# Substitutions in a nanobody against a Paenibacillus thioredoxin

The target is the thiol reductase thioredoxin of Paenibacillus.

Target sequence: MKSLNSVEQVREEIQSKRLQLLLLKMHNCSVCEAVQPQTARLLEDYPQIAGAYIYVEDAPELASEYLIFTSPVLILFYEGKEVYRAARFIRFAELEQQLEGYASLLES

Starting nanobody, numbered sequentially along the chain: EVQLVESGGGLVQPGRSLTLSCAASGFTVSTSVLGWYRQAPGKQRELVAAIDEDITYYADSVKGRFTISRDNAKNSIYLQMNSLRPEDTALYYCAATDPGANGAYWGQGTQVTVSS

The two are predicted to dock like this:
């Protein structure tokens, strides 16, 4: 997954990619460290979906911009708009259903 | 069109209570991440309380005094503010994000002034 370190990089990534999965994580978060490799492995099956992560502490504007008050948070952006999010307890089967559905839109 | 309209602000004495309301249109609050923010003069906007399904958050400065709640039938969220202090004086904003959002939606704010 691509490492981002500013709100500007996040905005550029969201606008430049048709499908972007963003992992918002915080320091001292063991759940975040478990979720990230599972997310990266899932994205191997969906190469049309861009993957990136950011520590919210590196871009605190994201907390108010996307209402981030817990971690981890995964947000799926389709054509620059948030279309799905999962927070705290990530259900990877549900996440994959969303990824597959939106990835098929890129094939049409 | 998405709109968030805050109401319920006003001038109150320290130790009193207010209830702020935020009426949403153009989306459903039951599936949204929702929050109350405030901005005092000369300060940055701060998150006061947030709700996502059954997960709630409160800033330490308001914990135990403020309660966020959601009424899906009225498509609204509320902030019950008890034991108000002068430092709670601020412009209070409702904010939300929802599927299809391009960042959070914000209301115009409602002023709360706590003064003796």
């Amino acid at each position: 997954m691509k490492s981002l370190n500013s709100v500007e990089q996040v905005r550029e990534e969201i606008q430049s990619k048709r499908l972007q999965l963003l992992l918002l994580k915080m320091h001292n978060c063991s759940v975040c460290e478990a979720v990230q490799p599972q997310t990266a492995r899932l994205l191997e099956d969906y190469p049309q979906i861009a993957g990136a992560y950011i520590y919210v502490e590196d871009a605190p504007e994201l907390a108010s911009e996307y209402l981030i008050f817990t971690s981890p948070v995964l947000i799926l952006f389709y054509e620059g708009k948030e279309v799905y999010r999962a927070a705290r307890f990530i259900r990877f089967a549900e996440l994959e259903q969303q990824l597959e559905g939106y990835a098929s839109l890129l094939e049409s | 069109e998405v709109q968030l309209v805050e109401s319920g602000g006003g001038l109150v004495q320290p130790g009193r209570s207010l209830t702020l309301s935020c009426a949403a249109s153009g989306f459903t609050v039951s599936t949204s991440v929702l929050g109350w923010y405030r901005q005092a003069p000369g300060k940055q906007r701060e998150l006061v309380a947030a709700i996502d399904e059954d997960i709630t958050y409160y800033a330490d400065s308001v914990k135990g005094r403020f309660t966020i709640s959601r009424d899906n039938a009225k498509n609204s969220i509320y902030l019950q503010m008890n034991s108000l202090r002068p430092e709670d004086t601020a412009l209070y904003y409702c904010a939300a994000t929802d599927p299809g959002a391009n960042g959070a939606y914000w209301g115009q704010g409602t002023q709360v002034t706590v003064s003796s």

All structures and binding outcomes described here are computed predictions, and none has been measured.

## Round 1: V33S

The CDR1 substitution V33S is expected to reduce affinity, so the starting design remains the reference. Valine rests against target L67, F69 and R85, whereas the serine variant cannot be placed reliably on the target. A side chain that is both small and polar probably suits this largely hydrophobic patch less well.

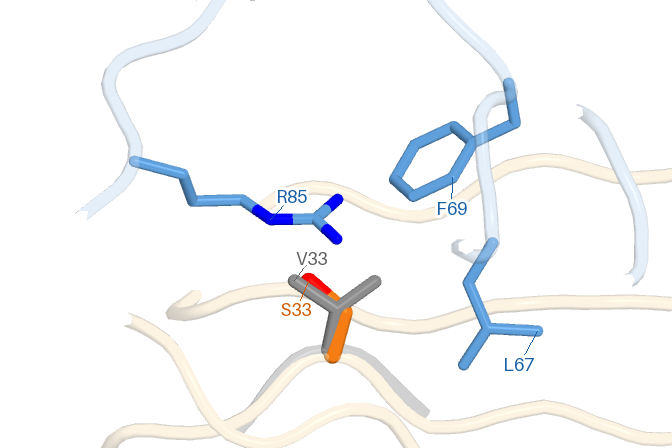
V33S laid onto the earlier pose, with the old side chain gray, the new one orange and target L67, F69 and R85 blue. The close-ups each come from a single predicted structure, whose polar contacts are dashed; the description keeps to bonds found in a majority of the models.

## Round 2: D52F

With D52F in CDR2, the modelled interaction gets much stronger, and the variant becomes the reference. Aspartate contacts only target F69, while phenylalanine also reaches R85 and A87. Replacing a carboxylate with an aromatic ring beside F69 plausibly buries more nonpolar surface, outweighing a lost contact between binder Y37 and target S64.

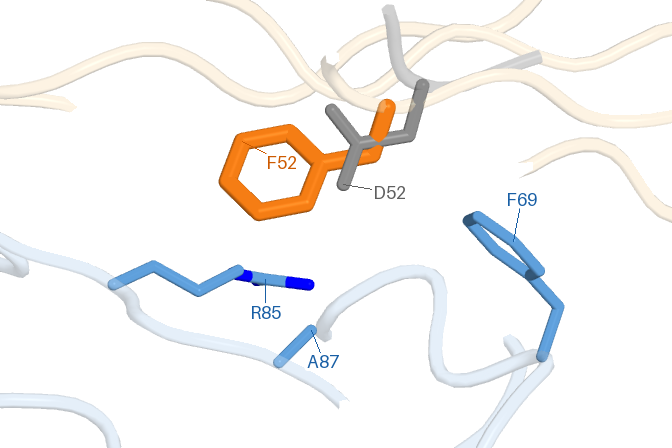
D52F with target F69, R85 and A87.

## Round 3: Y57A and G100N

Combining Y57A in CDR2 with G100N in CDR3 gives a far poorer predicted binder, and neither is kept. In the reference, Y57 lies against target F69, and G100 forms a main-chain hydrogen bond with the backbone of target E82. The variant has no dependable binding mode, and the effects of the two substitutions cannot be separated.

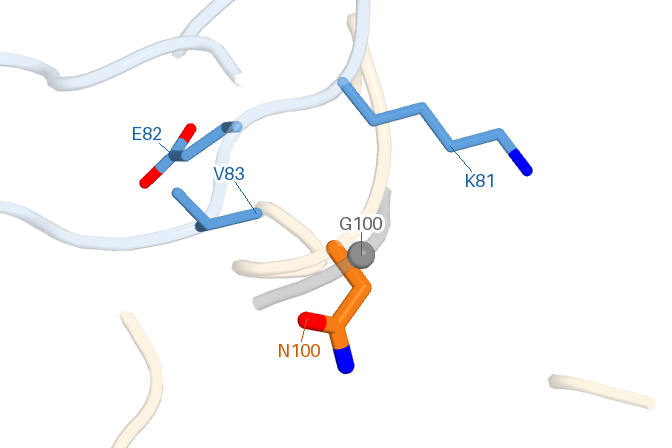
G100N laid onto the earlier pose, with target K81, E82 and V83.

## Round 4: G100D

On its own, G100D is expected to reduce affinity sharply, leaving the reference unchanged. Glycine bonds to the backbone of target E82, but no convincing complex emerges with aspartate. A side chain may hinder the loop geometry needed for this pairing, and a negative charge near E82 could add to the cost.

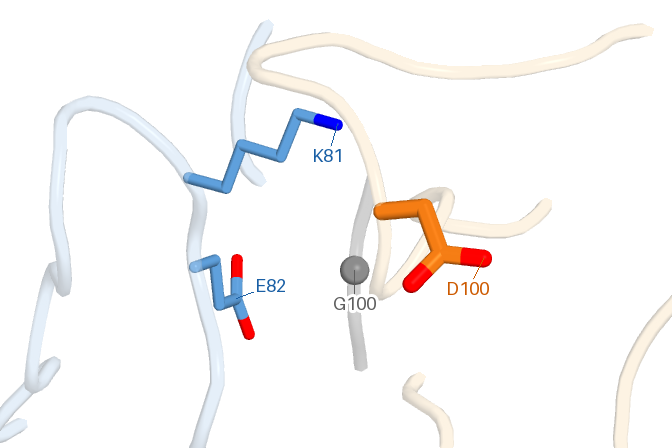
G100D with target K81 and E82.

## Round 5: P99A

P99A in CDR3 leaves predicted affinity about the same and is not adopted. Proline only grazes target E82 and V83, while alanine settles more fully against V83. The proline ring therefore appears dispensable, and the closer contact brings no evident benefit.

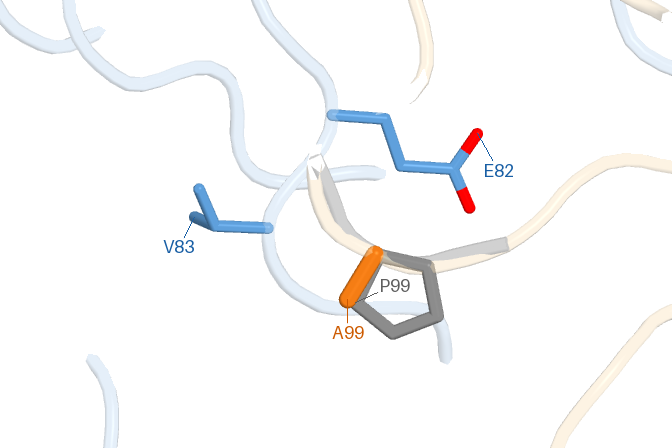
P99A with target E82 and V83.

## Round 6: V33T and N102R

Together, V33T in CDR1 and N102R in CDR3 are expected to enhance affinity, and both enter the reference. Threonine keeps valine's branched shape and its contacts with target L67 and F69, and it hydrogen-bonds to target R85. Where asparagine merely skims target G80, arginine lies along G80 and K81 and bonds to the E79 backbone, although it brings a positive charge close to that of K81. Either substitution, or both, could account for the gain.

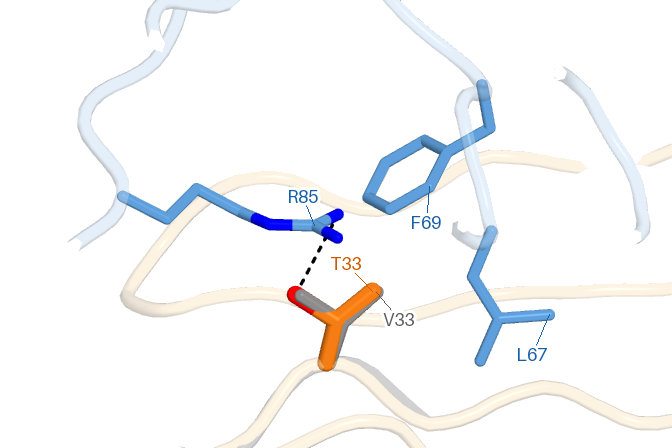
V33T with target L67, F69 and R85.

## Round 7: G103S

The modelled interaction is essentially unchanged by G103S in CDR3, so the reference keeps glycine. Both residues make only marginal contact with target E65 and Y66. Neighbouring binder R102 gains a backbone hydrogen bond to target Y66 but loses its contact with target G80, changes that may offset each other.

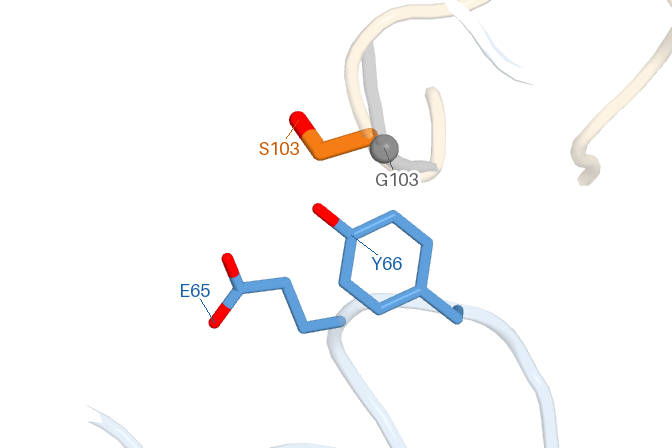
G103S with target E65 and Y66.

## Round 8: R102S

R102S yields a poorer predicted binder, and arginine stays. Serine gives up the hydrogen bond to the target E79 backbone and only brushes target Y66, G80 and K81. Binder T97 also exchanges a hydrogen bond to target E82 for contact with Y66. Serine is probably too short to cover G80 and K81 as arginine does.

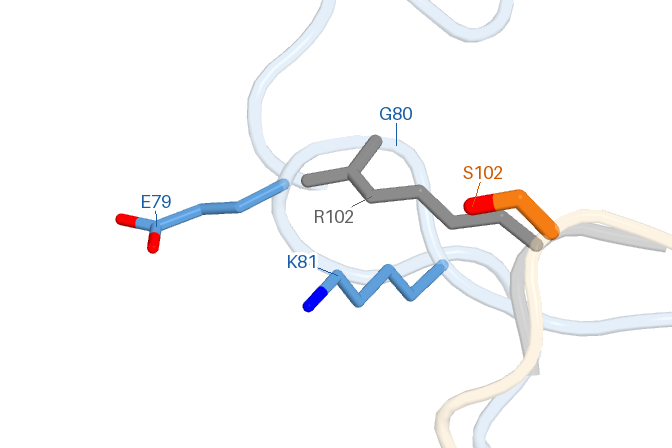
R102S with target E79, G80 and K81.

## Round 9: G100M

With G100M, the modelled interaction gets much weaker, and the reference stands. The backbone hydrogen bond to target E82 survives, and binder T97 even gains contact with target Y66, so the contacts do not explain the loss. Since neutral methionine and charged aspartate both fare badly, the position may depend on glycine's small size or its access to unusual backbone angles.

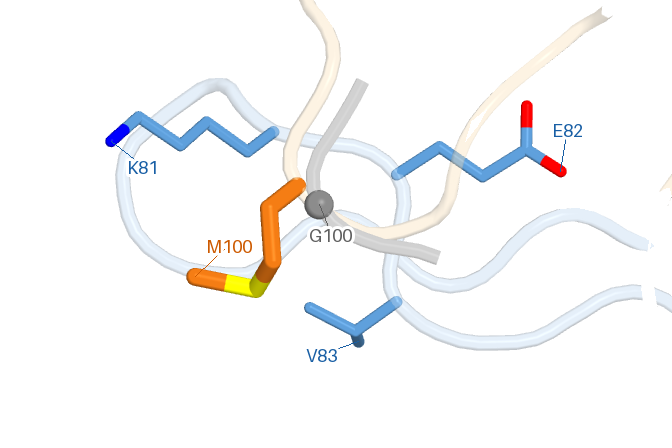
G100M with target K81, E82 and V83.

## Round 10: D98Y

The CDR3 substitution D98Y is expected to enhance affinity greatly and is carried forward. Neither residue has more than a glancing contact with target E82, so direct packing does not account for the gain. Adjacent binder T97, however, acquires contact with target Y66 and a hydrogen bond to target R85. Tyrosine may help seat the loop, and removing a negative charge near E82 may also contribute.

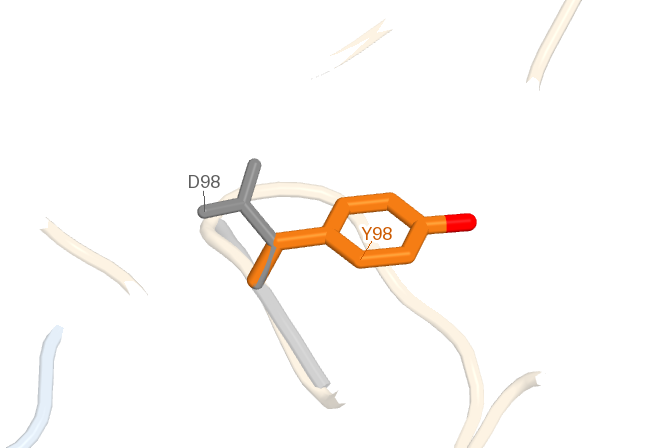
D98Y, with no target residue close enough to be drawn.

## Round 11: P99E

P99E makes a far poorer predicted binder and is set aside. Unlike the lightly engaged proline, glutamate contacts target A86, bonds to the A87 backbone and forms a salt bridge with R91. The pose shifts, however: binder Y37 and L47 gain contacts, while binder T33 loses its bond to target R85 and binder F52 parts from target F69 and R85. The new interactions apparently cannot repay this disruption of the central patch.

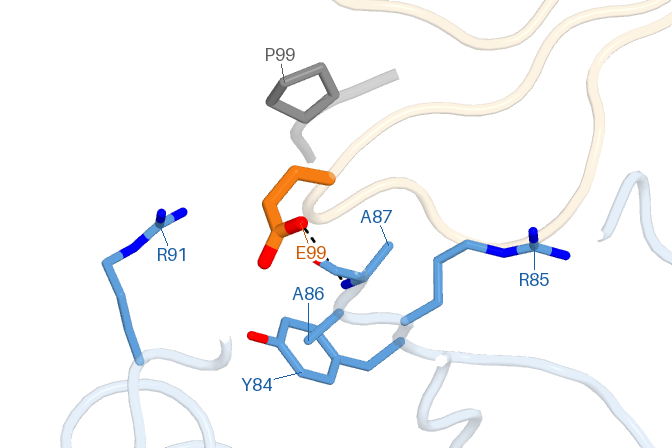
P99E with the old binder laid onto the new pose, showing target Y84, R85, A86, A87 and R91.

## Round 12: Y57L

The modelled interaction gets weaker with Y57L in CDR2, so tyrosine is retained. Leucine still meets target F69, but binder F52 loses contact with target A86, while binder W106 gains one with target S64. A flat aromatic ring may fit against F69 and support the surrounding CDR2 contacts better than a branched aliphatic chain.

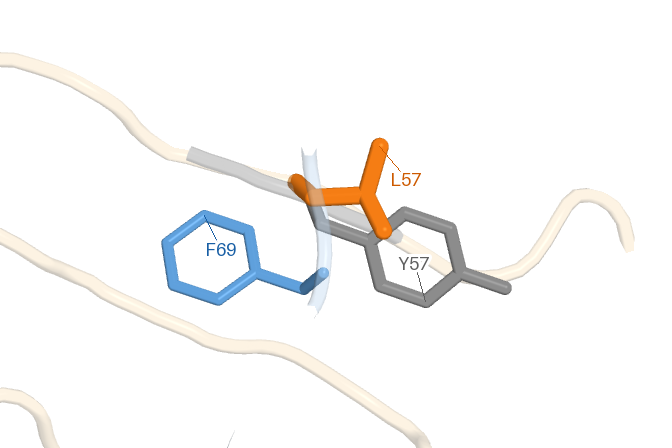
Y57L with target F69.

## Round 13: R102Q

R102Q is expected to have little effect on affinity, and the reference keeps arginine. Glutamine stays against target K81 without the like-charge pairing, but lacks the contacts with target E79 and G80. Taken with the serine result, this suggests that reaching K81 matters more than carrying a positive charge.

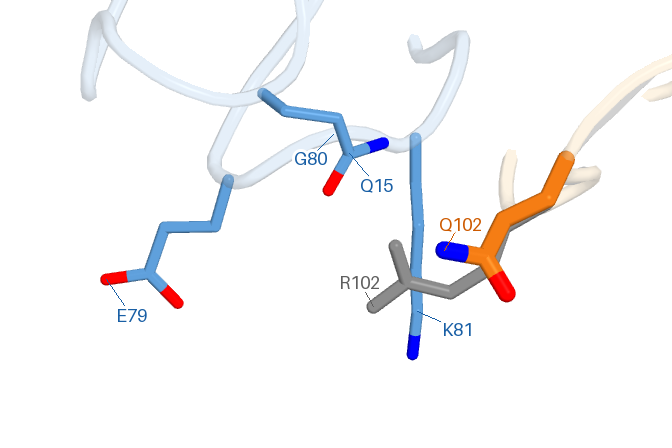
R102Q with target Q15, E79, G80 and K81.

## Round 14: T33A

T33A gives a comparable predicted binder and is not taken forward. Alanine contacts target L67 and R85 but gives up the F69 contact and the hydrogen bond to R85, and binder A104 loses touch with L67. The threonine hydroxyl thus seems inessential in this background. Size alone is also unlikely to explain the earlier serine result, which may reflect polarity without enough nonpolar surface.

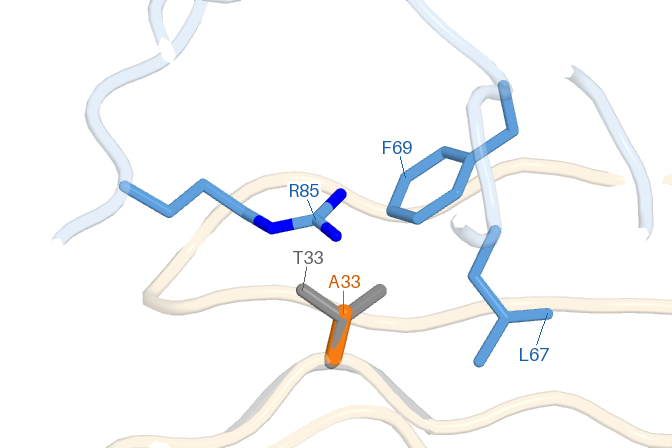
T33A with target L67, F69 and R85.

## Round 15: G35K

G35K in CDR1 is expected to reduce affinity substantially, and the reference is unchanged. Glycine lies just within reach of target L67, whereas lysine bonds to the backbone of target S104 and E107 in a different binding pose. The likely reason is that the original interface cannot house a long, charged side chain beside L67.

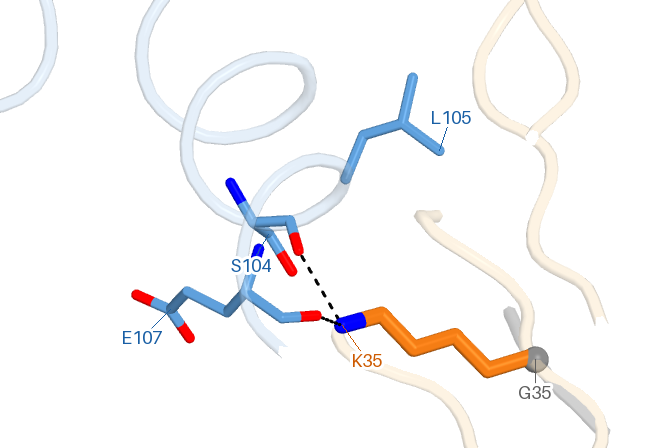
G35K with the old binder laid onto the new pose, showing target S104, L105 and E107.

## Round 16: P99G

With P99G, the modelled interaction gets far weaker, so proline stays. Glycine forms a backbone hydrogen bond with target E82, which proline only skirts, but binder A101 loses its own bond to E82. Binder I55 and A95 also separate from target A87 and L67, respectively, despite new contacts from binder T33, Y37 and L47. As alanine is tolerated, glycine's extra flexibility may let the loop settle less favorably.

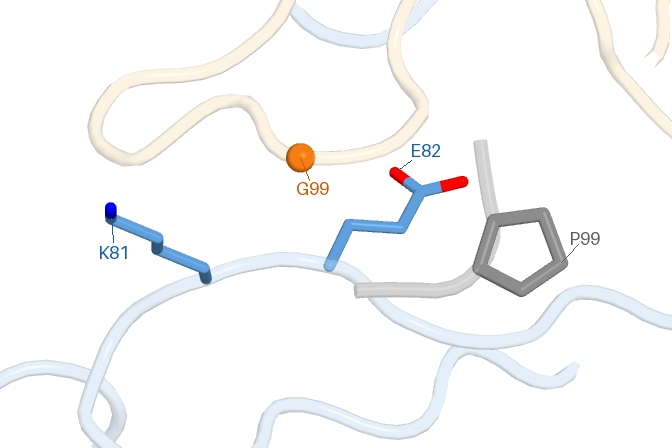
P99G with the old binder laid onto the new pose, showing target K81 and E82.

## Round 17: G35D and T97N

Pairing G35D in CDR1 with T97N in CDR3 produces a much poorer predicted binder, and both are discarded. In the reference, G35 borders target L67, while T97 contacts target Y66 and L67 and bonds to R85. The variant cannot be positioned with confidence. A charge beside L67 or the loss of threonine's fit could be responsible, but this round isolates neither.

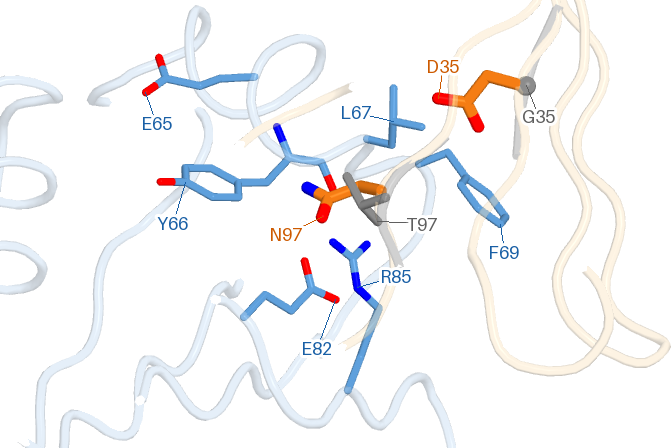
T97N and G35D laid onto the earlier pose, with target E65, Y66, L67, F69, E82 and R85.

## Round 18: P99R

Predicted affinity holds roughly steady with P99R, and the reference retains proline. Arginine remains at the fringe of target E82 and V83 and also grazes Y84, while binder W106 gains contact with target S64. The position seems able to accept a large side chain provided the main contacts are undisturbed.

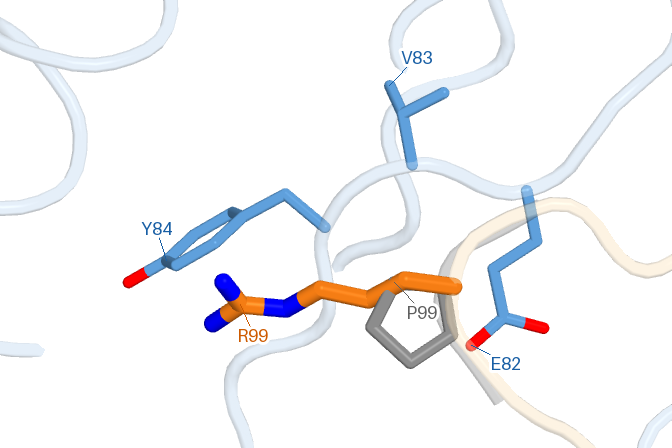
P99R with target E82, V83 and Y84.

## Round 19: I51L and G100D

I51L in CDR2 and G100D in CDR3 are together expected to reduce affinity greatly, and neither is adopted. In the reference, I51 has scant contact with target F69, and G100 pairs with the target E82 backbone. No reliable complex is obtained for the variant. G100D was similarly damaging alone in round 4 and could explain the result, leaving the effect of I51L unknown.

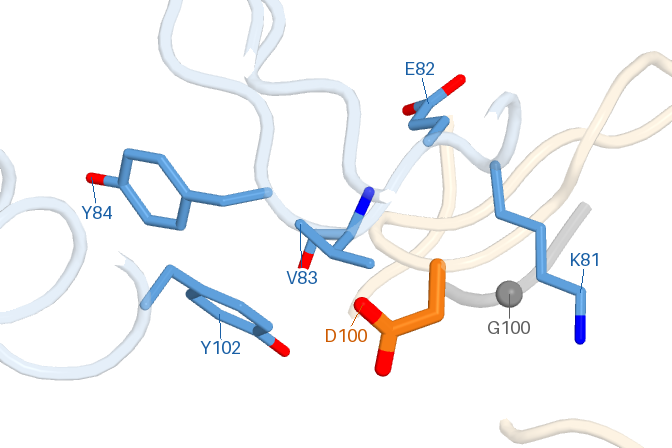
G100D laid onto the earlier pose, with target K81, E82, V83, Y84 and Y102.

## The final design and what the target favors

The best design in the series is the reference set in round 10. It carries V33T, D52F, D98Y and N102R and is a far better predicted binder than the start, with a confidently modelled interface.

Final nanobody: EVQLVESGGGLVQPGRSLTLSCAASGFTVSTSTLGWYRQAPGKQRELVAAIFEDITYYADSVKGRFTISRDNAKNSIYLQMNSLRPEDTALYYCAATYPGARGAYWGQGTQVTVSS

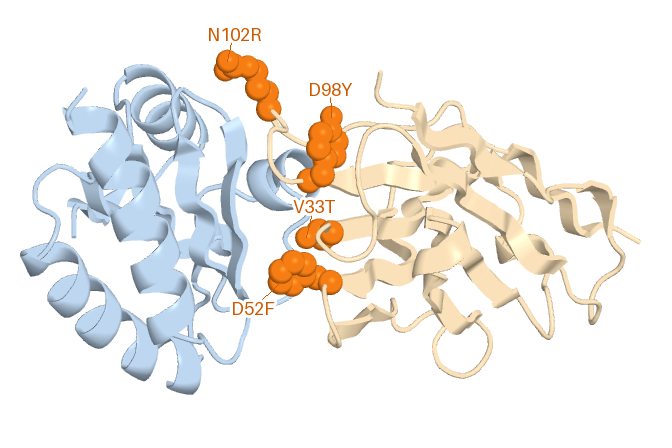
The final complex, with the target pale blue, the binder pale orange and side chains that differ from the start as orange spheres.

The predictions favor a binder that covers target L67 and F69 with largely nonpolar surface. Binder A50, F52, I55 and Y57 surround F69, with aromatic rings preferred over aspartate at 52 and leucine at 57. Binder Y37, A95, T97 and A104 contact L67. Binder position 33 spans the two and suits a compact residue with some nonpolar character, threonine and alanine performing alike. Binder T33 and T97 hydrogen-bond to target R85, and binder E53 forms a salt bridge with target R91, though its contribution is untested.

The predictions also favor a CDR3 whose backbone pairs with the target's, through binder G100 and A101 to target E82 and binder A104 to target E65. Within this loop, glycine is preferred at 100, and tyrosine is much better than aspartate at 98, apparently indirectly. Position 99 accepts proline, alanine or arginine, and 102 suits a long polar side chain, arginine or glutamine, that reaches target K81.

The binder changes to avoid are a side chain at 100, glycine or glutamate at 99, serine at 33 or 102, and lysine, or possibly any charge, at 35. New hydrogen bonds and salt bridges bring no predicted advantage here when they come with a displaced pose.